Client: The target is a zinc finger DksA/TraR C4-type domain-containing protein.

Target sequence: MNETKLASFRAKLEEIRFSIVGEVQEKYKSKKDNLNEPVADIAEDAVQSYDRQLMMGLGEQELRKLRLVEEAITKVDDGQYGVCLECERLIPEERLTVIPFASHCVDCLESIEKKNTGV

Starting minibinder: MSLREKAIEAIKNGDVEEVRELMREMSGDDLADFIEEFVETNGLYDEFLKELGLPSKSEFQMFLEDIRNNVNRDLNIDVLAEALVKALQQ

This is the structural model for those sequences.
Amino acid sequence: MNETKLASFRAKLEEIRFSIVGEVQEKYKSKKDNLNEPVADIAEDAVQSYDRQLMMGLGEQELRKLRLVEEAITKVDDGQYGVCLECERLIPEERLTVIPFASHCVDCLESIEKKNTGV
Amino acid sequence: MSLREKAIEAIKNGDVEEVRELMREMSGDDLADFIEEFVETNGLYDEFLKELGLPSKSEFQMFLEDIRNNVNRDLNIDVLAEALVKALQQ
Repeated sequence: MNETKLASFRAKLEEIRFSIVGEVQEKYKSKKDNLNEPVADIAEDAVQSYDRQLMMGLGEQELRKLRLVEEAITKVDDGQYGVCLECERLIPEERLTVIPFASHCVDCLESIEKKNTGV
Repeated sequence: MSLREKAIEAIKNGDVEEVRELMREMSGDDLADFIEEFVETNGLYDEFLKELGLPSKSEFQMFLEDIRNNVNRDLNIDVLAEALVKALQQ
């Protein structure tokens, strides 16, 4: 995969990550406004509260998605993006276009899912 | 006809460009709801996921979240329109 395509996929991954993180930040702000509480000086609390808010504000599915996205960004930076973790073949670009954080090709993921569901 | 009803008819006619145009007029939420309902109502779940290269329901739900949030919207609409028409015509 050339550098231009890698940069495009990295940008897609960042947009997804921002979407997840921005949604949590908006929910946190909305809760504080609705509680009608005075705003304290939170410069130090904001940094720690942001990390805690991110973890506590995400459902299990969203947290799993965020972890997958961050792992994929690391793979772009390390030169490992688009390689199936199970069979080491290239994941088709068509699949990466839909799920840029995909870590497995279709065949391997289907095999893993069958083992997990027993059907 | 409603926007949803026009989109259903365009998909059945195989008119991918009309499907794209109609999808662009939907909100992210409406588009995600439309996709999920259309696929479920027409029994196209397996075919549609195959066209998208999504082997699992979990990945499909993650993709729908991106649709709701207008992430990569133009590209995703192009992919969705093509996949829906192909899935229905299979």

Consultant: All structures and effects of sequence changes here are computed predictions, not measurements.

Client: The first trial is Pro55Phe, at a binder loop proline touching the target's Arg95, Val106, Leu109 and Glu110. Would it likely compromise the hold?

Consultant: Unlikely; the predicted hold tightens, making this the incumbent, the design to build on. Phe55 trades Arg95 for the target's Glu113 and keeps the other contacts. The ring may cover this patch better, or removing proline may relax the loop.

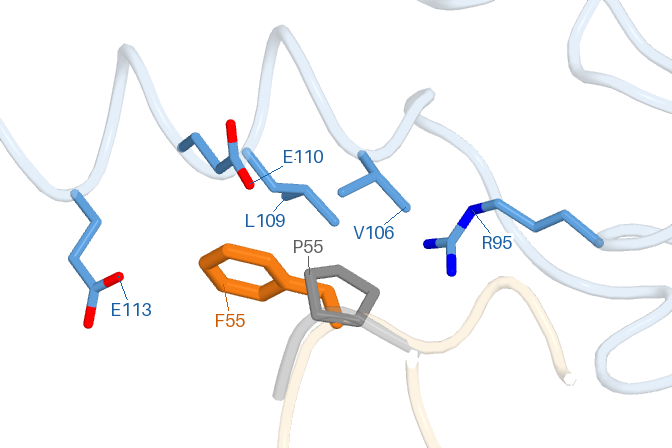
Pro55Phe, with the old side chain gray, the new orange, and target residues including Val106, Leu109 and Glu113 blue. Dashes in these pictures mark polar contacts in a single prediction; the description keeps to bonds found in a majority of the models.

Client: Binder Ser58 has no steady contact, Glu59 pairs with target Arg95 and touches Ile99, and Phe63 meets target Val98. Any benefit from Ser58Gln, Glu59Lys and Phe63Met?

Consultant: None. They are a large predicted liability, leaving no reliable binding arrangement. Lysine facing Arg95 plausibly turns attraction into repulsion, though that change is not isolated.

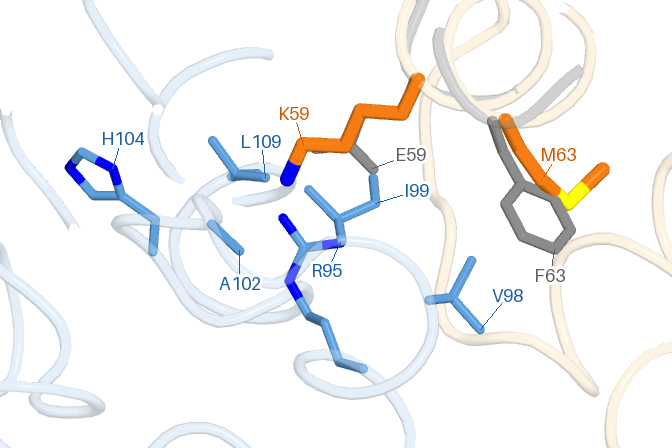
Glu59Lys and Phe63Met, overlaid on the earlier pose, near target Arg95, Val98 and Ile99.

Client: Binder Leu52 and Leu54 rest on target Val98, Leu54 also on Ile99, while Val79 grazes target Thr97 and Val98. Is binding preserved, improved or reduced following Leu52Ile, Leu54Lys and Val79Ala?

Consultant: Greatly reduced in the prediction, with no dependable placement. Putting a charge against that hydrophobic patch is a likely contributor.

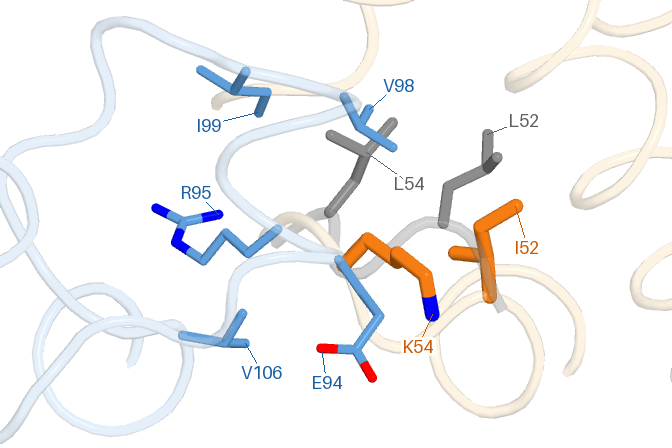
Leu54Lys and Leu52Ile near target Arg95, Val98 and Ile99.

Client: Classify Ser58Thr, Glu59Met and Asn72Asp: enhancing, neutral or detrimental? Binder Glu59 holds target Arg95, and loop residue Asn72 hydrogen-bonds with target Lys12 and Glu15.

Consultant: Severely detrimental to predicted affinity; no convincing complex forms. Methionine cannot make the salt bridge, and aspartate may repel Glu15. Either could matter.

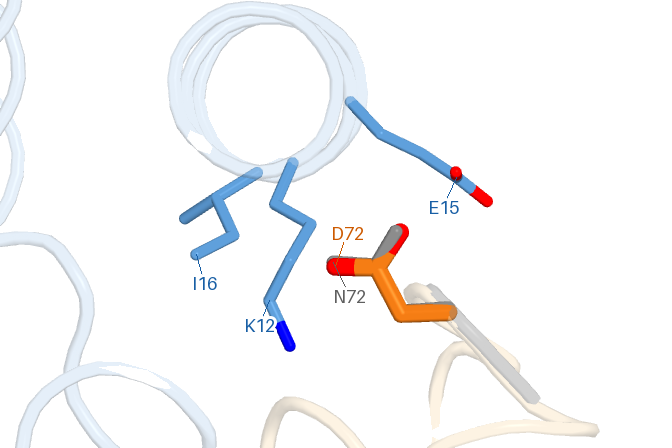
Asn72Asp, overlaid on the earlier pose, beside target Lys12, Glu15 and Ile16.

Client: Tighter or looser after Asp33Leu, Glu40Met and Ser58Glu? None of these helical binder residues steadily touches the target.

Consultant: Tighter, as modelled, and all three join the incumbent. Glu58 forms a salt bridge with target Arg64, while the other two still lack steady contacts. The charge pair is the likeliest explanation, although the changes come together.

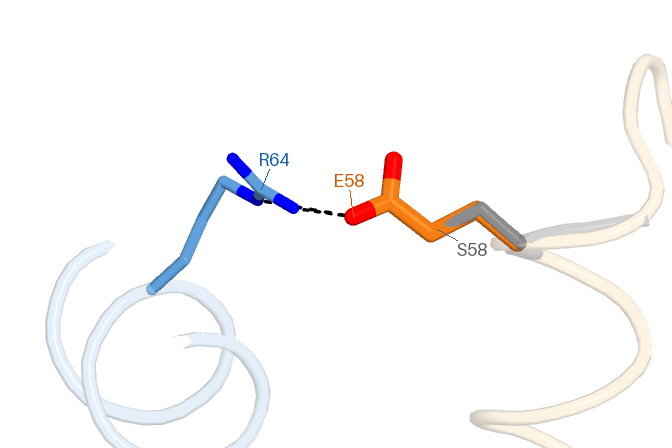
Ser58Glu beside target Arg64.

Client: Would Glu36Tyr, Gln61Leu and Val71Ile compromise the hold? Binder Glu36 has no steady contact, Gln61 brushes the target's own Gln61, and Val71 lies against target Glu15 and Ile16.

Consultant: Yes, the predicted hold weakens sharply. Ile71 keeps both neighbours, but target Lys12 loses its hydrogen bond from binder Asn72 and its contact with Leu75. Other contacts appear, including a salt bridge, so the size of the drop is unexplained.

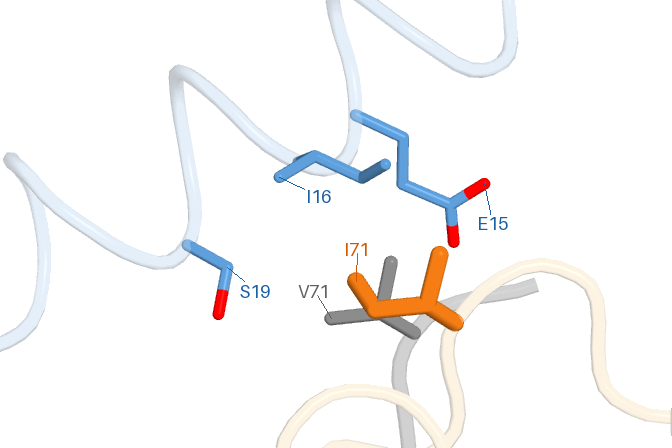
Val71Ile near target Glu15, Ile16 and Ser19.

Client: Any benefit from Val71Ile with Tyr45Leu and Asn72Ser? Binder Tyr45 has no steady partner; Asn72 bonds to target Lys12 and Glu15.

Consultant: No predicted benefit, no harm, so the incumbent stays. Ser72 gives up the Lys12 backbone bond and adds a hydrogen bond to Glu15, while Ile71 reaches Lys12. Isoleucine seems tolerable, at least in this company.

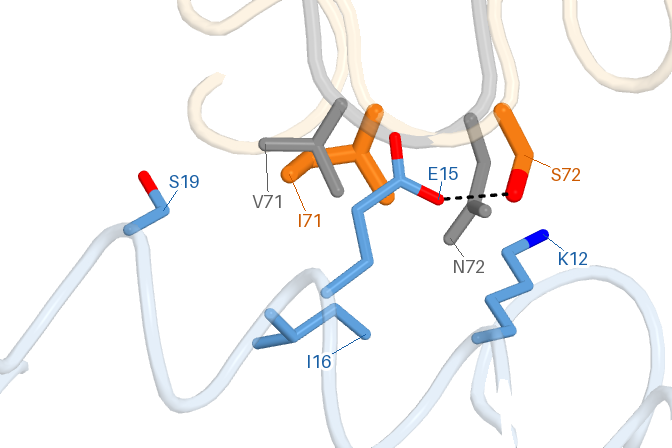
Val71Ile and Asn72Ser near target Lys12, Glu15 and Ile16.

Client: Binder Gly53 bonds through its backbone to target Arg95, and Phe63 sits on target Val98. Is binding preserved following Gly53Ser, Phe63Trp and, again, Val71Ile?

Consultant: Predicted binding is greatly reduced. Ser53 loses that bond, and binder Asn72 loses its bonds to target Lys12 and Glu15, though Trp63 and Ile71 keep their neighbours. The loop may need glycine's flexibility, or tryptophan may be too bulky.

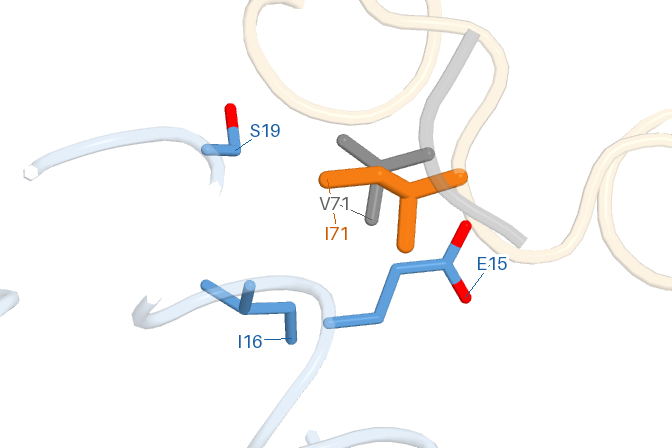
Val71Ile beside target Glu15, Ile16 and Ser19.

Client: How would you classify Glu59Asp, Met62Trp and Val71His? Binder Glu59 pairs with target Arg95, Met62 touches target Gln61, Lys65 and Phe101, and Val71 meets target Glu15 and Ile16.

Consultant: Strongly detrimental in the prediction, with no trustworthy pose. Aspartate may be too short to reach Arg95, or the new rings may crowd their sites.

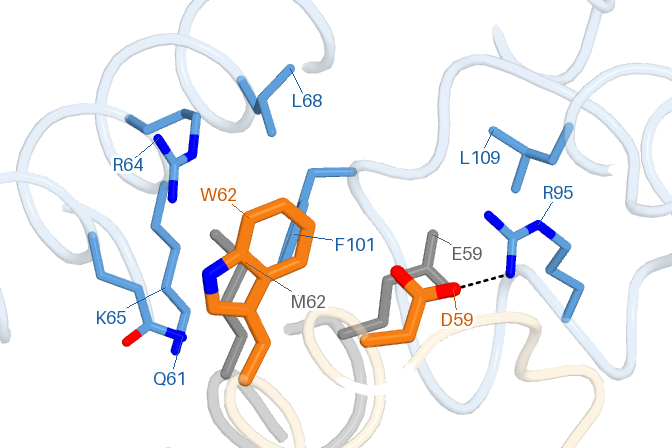
Met62Trp and Glu59Asp near target Lys65, Arg95 and Phe101.

Client: Tighter or looser after Gly53Met, Phe55Ile and Asp66Leu? Binder Gly53 bonds to target Arg95, Phe55 covers the patch around target Leu109, and Asp66 pairs with target Lys65.

Consultant: Much looser, as computed. Met53 keeps the backbone bond and adds packing, but Ile55 loses target Glu113, and Leu66 exchanges the salt bridge for contact with target Ile16. Binder Met62 also loses its backbone bond to Lys65, so a weaker grip on that lysine may contribute.

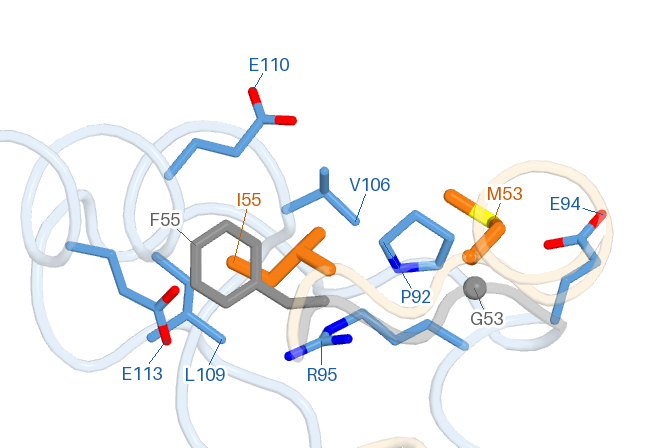
Phe55Ile and Gly53Met near target Pro92, Arg95, Val106 and Leu109.

Client: Binder Asn76 only skims target Thr97. Would Asn76Arg compromise the hold?

Consultant: Yes, the predicted hold weakens. Arg76 bonds to the backbone of target Val98, while binder Asn72 swaps a hydrogen bond from target Lys12 to Glu15. The long, positive side chain may unsettle the region around Lys12.

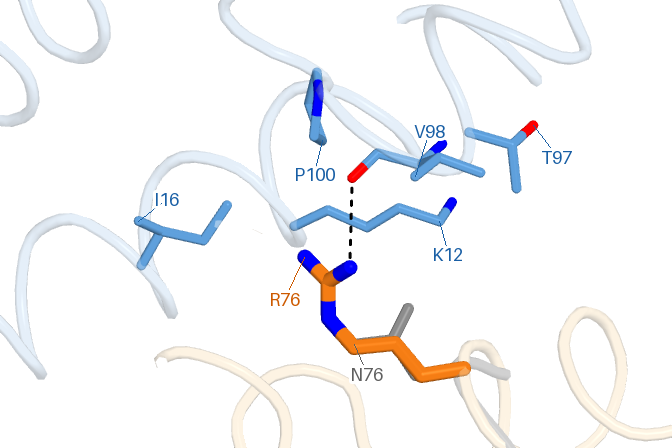
Asn76Arg near target Lys12, Thr97 and Val98.

Client: Any benefit from Met62Phe alone? The methionine lies against target Gln61, Lys65 and Phe101.

Consultant: Neither benefit nor harm is predicted, and the incumbent stands. Phenylalanine keeps those neighbours and the backbone bond to Lys65, suggesting that it does much the same job.

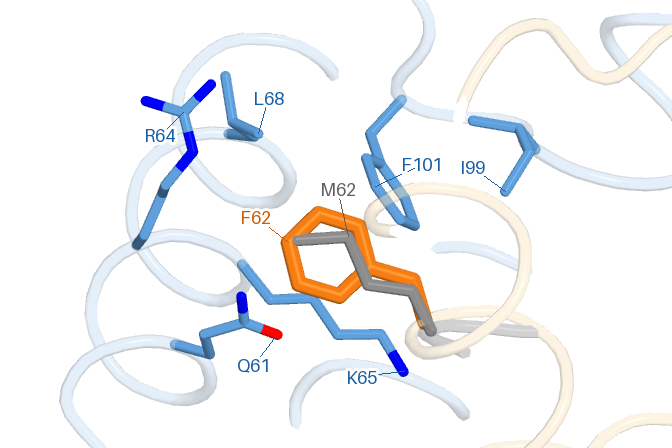
Met62Phe near target Gln61, Lys65 and Phe101.

Client: Is binding preserved, improved or reduced following Met62Phe, Asn72Ser and Leu75Glu together? Binder Asn72 bonds to target Lys12 and Glu15; Leu75 touches target Lys12 and Thr97.

Consultant: Improved in the prediction, giving a new incumbent. Glu75 forms a salt bridge with Lys12 and still touches Thr97, Ser72 adds a hydrogen bond to Glu15, and Phe62 rests on target Lys65 and Phe101. The first two changes appear in earlier neutral trials, which points to Glu75, though the combination may matter.

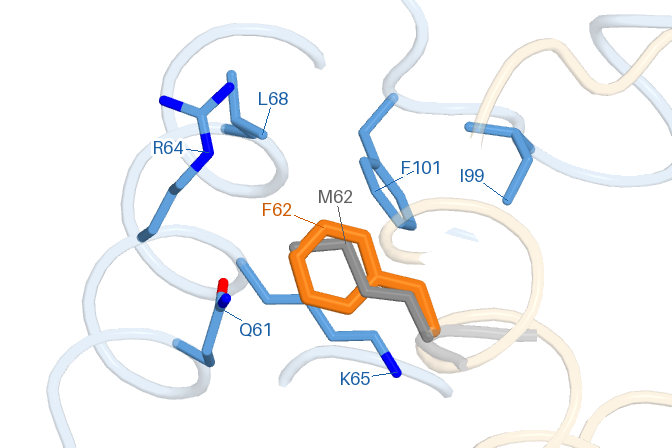
Met62Phe beside target Arg64, Lys65 and Phe101.

Client: Classify Phe62Asp, Glu65Asp and Asn69Leu. Binder Phe62 meets target Lys65 and Phe101, Glu65 pairs with that lysine near target Glu62, and Asn69 touches target Ser19.

Consultant: Neutral for predicted affinity, so they are not kept. Asp62 retains its contacts and pairs with target Arg64, Asp65 loses its salt bridge but escapes the like charge of Glu62, and Leu69 adds target Glu23. Gains and losses may cancel.

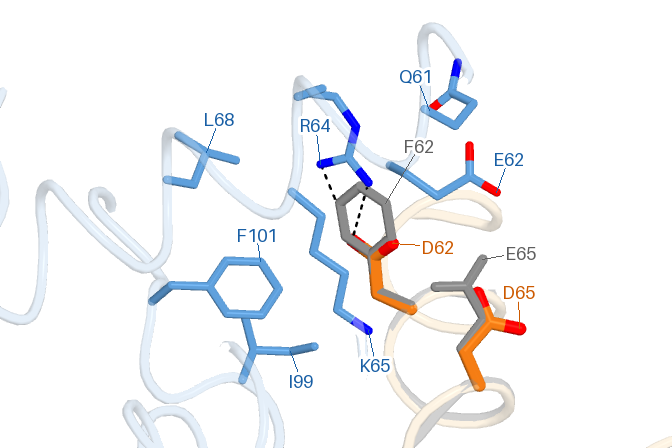
Phe62Asp and Glu65Asp near target Glu62, Arg64, Lys65 and Phe101.

Client: Tighter or looser after Glu58Lys, Phe62Tyr and Asp66Met? Binder Glu58 and Asp66 pair with target Arg64 and Lys65 respectively, and Phe62's backbone bonds to that lysine.

Consultant: Looser, as modelled. Both salt bridges and the backbone bond disappear, and Lys58 faces the positive Arg64. Met66 touches target Ile16, Ile99 and Pro100, but that packing apparently cannot replace the charge pairing.

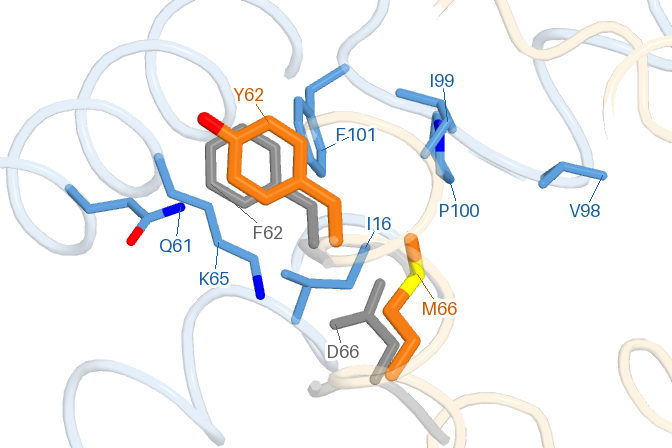
Phe62Tyr and Asp66Met near target Ile16, Lys65, Ile99 and Phe101.

Client: Would Leu54Val, Phe55Ala and Ile77Val compromise the hold? Binder Leu54 touches target Val98 and Ile99, Phe55 covers target Val106, Leu109, Glu110 and Glu113, and Ile77 has no steady contact.

Consultant: Unlikely; the predicted hold stays about the same, and the incumbent remains. Val54 keeps Ile99, and Ala55 keeps Val106 and Leu109. The earlier gain at position 55 may therefore owe more to removing proline than to adding a ring.

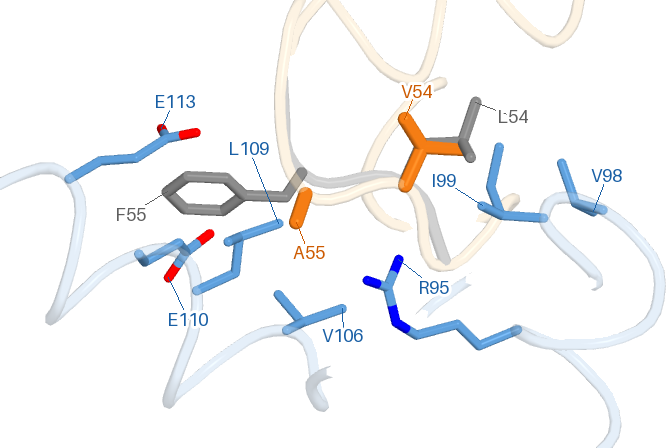
Phe55Ala and Leu54Val near target Val98, Ile99, Val106 and Leu109.

Client: Which design is best overall?

Consultant: The one from the thirteenth trial, carrying Asp33Leu, Glu40Met, Pro55Phe, Ser58Glu, Met62Phe, Asn72Ser and Leu75Glu. It is predicted to bind far better than the start, with a confidently modelled interface.

Final sequence: MSLREKAIEAIKNGDVEEVRELMREMSGDDLALFIEEFVMTNGLYDEFLKELGLFSKEEFQFFLEDIRNNVSRDENIDVLAEALVKALQQ

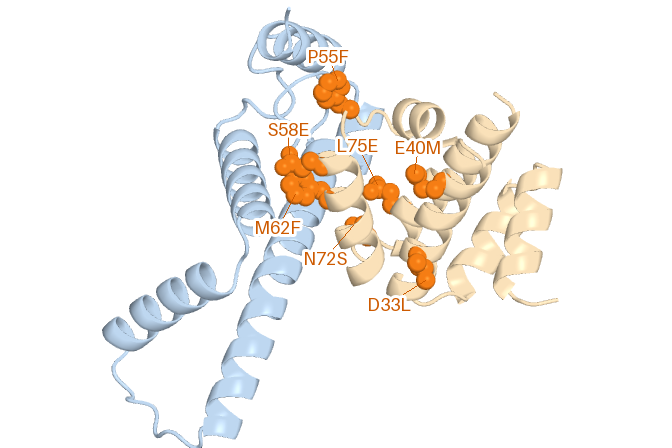
The final complex, with the target pale blue, the binder pale orange and side chains that differ from the start as orange spheres.

Client: What does this target want from a binder?

Consultant: The predictions favor acidic side chains facing its positive ones: binder Glu58 at target Arg64, Glu59 at Arg95, Asp66 at Lys65 and Glu75 at Lys12. Every trial replacing Glu59 loses a reliable pose, though always alongside other changes.

They also favor hydrophobic residues at binder positions 52, 54 and 63 over the target's Val98 and Ile99 patch, glycine at 53, and phenylalanine over proline at 55, where alanine also seems tolerated. Position 62 accommodates methionine, phenylalanine or, in one combination, aspartate. Valine at 71 and a small, neutral hydrogen-bonding residue at 72 suit the target helix bearing Lys12 and Glu15.

The predictions disfavor arginine at 76 and, less certainly because the changes come in groups, lysine at 54, 58 or 59, tryptophan at 62 or 63, and trading the salt bridge at 66 for hydrophobic packing.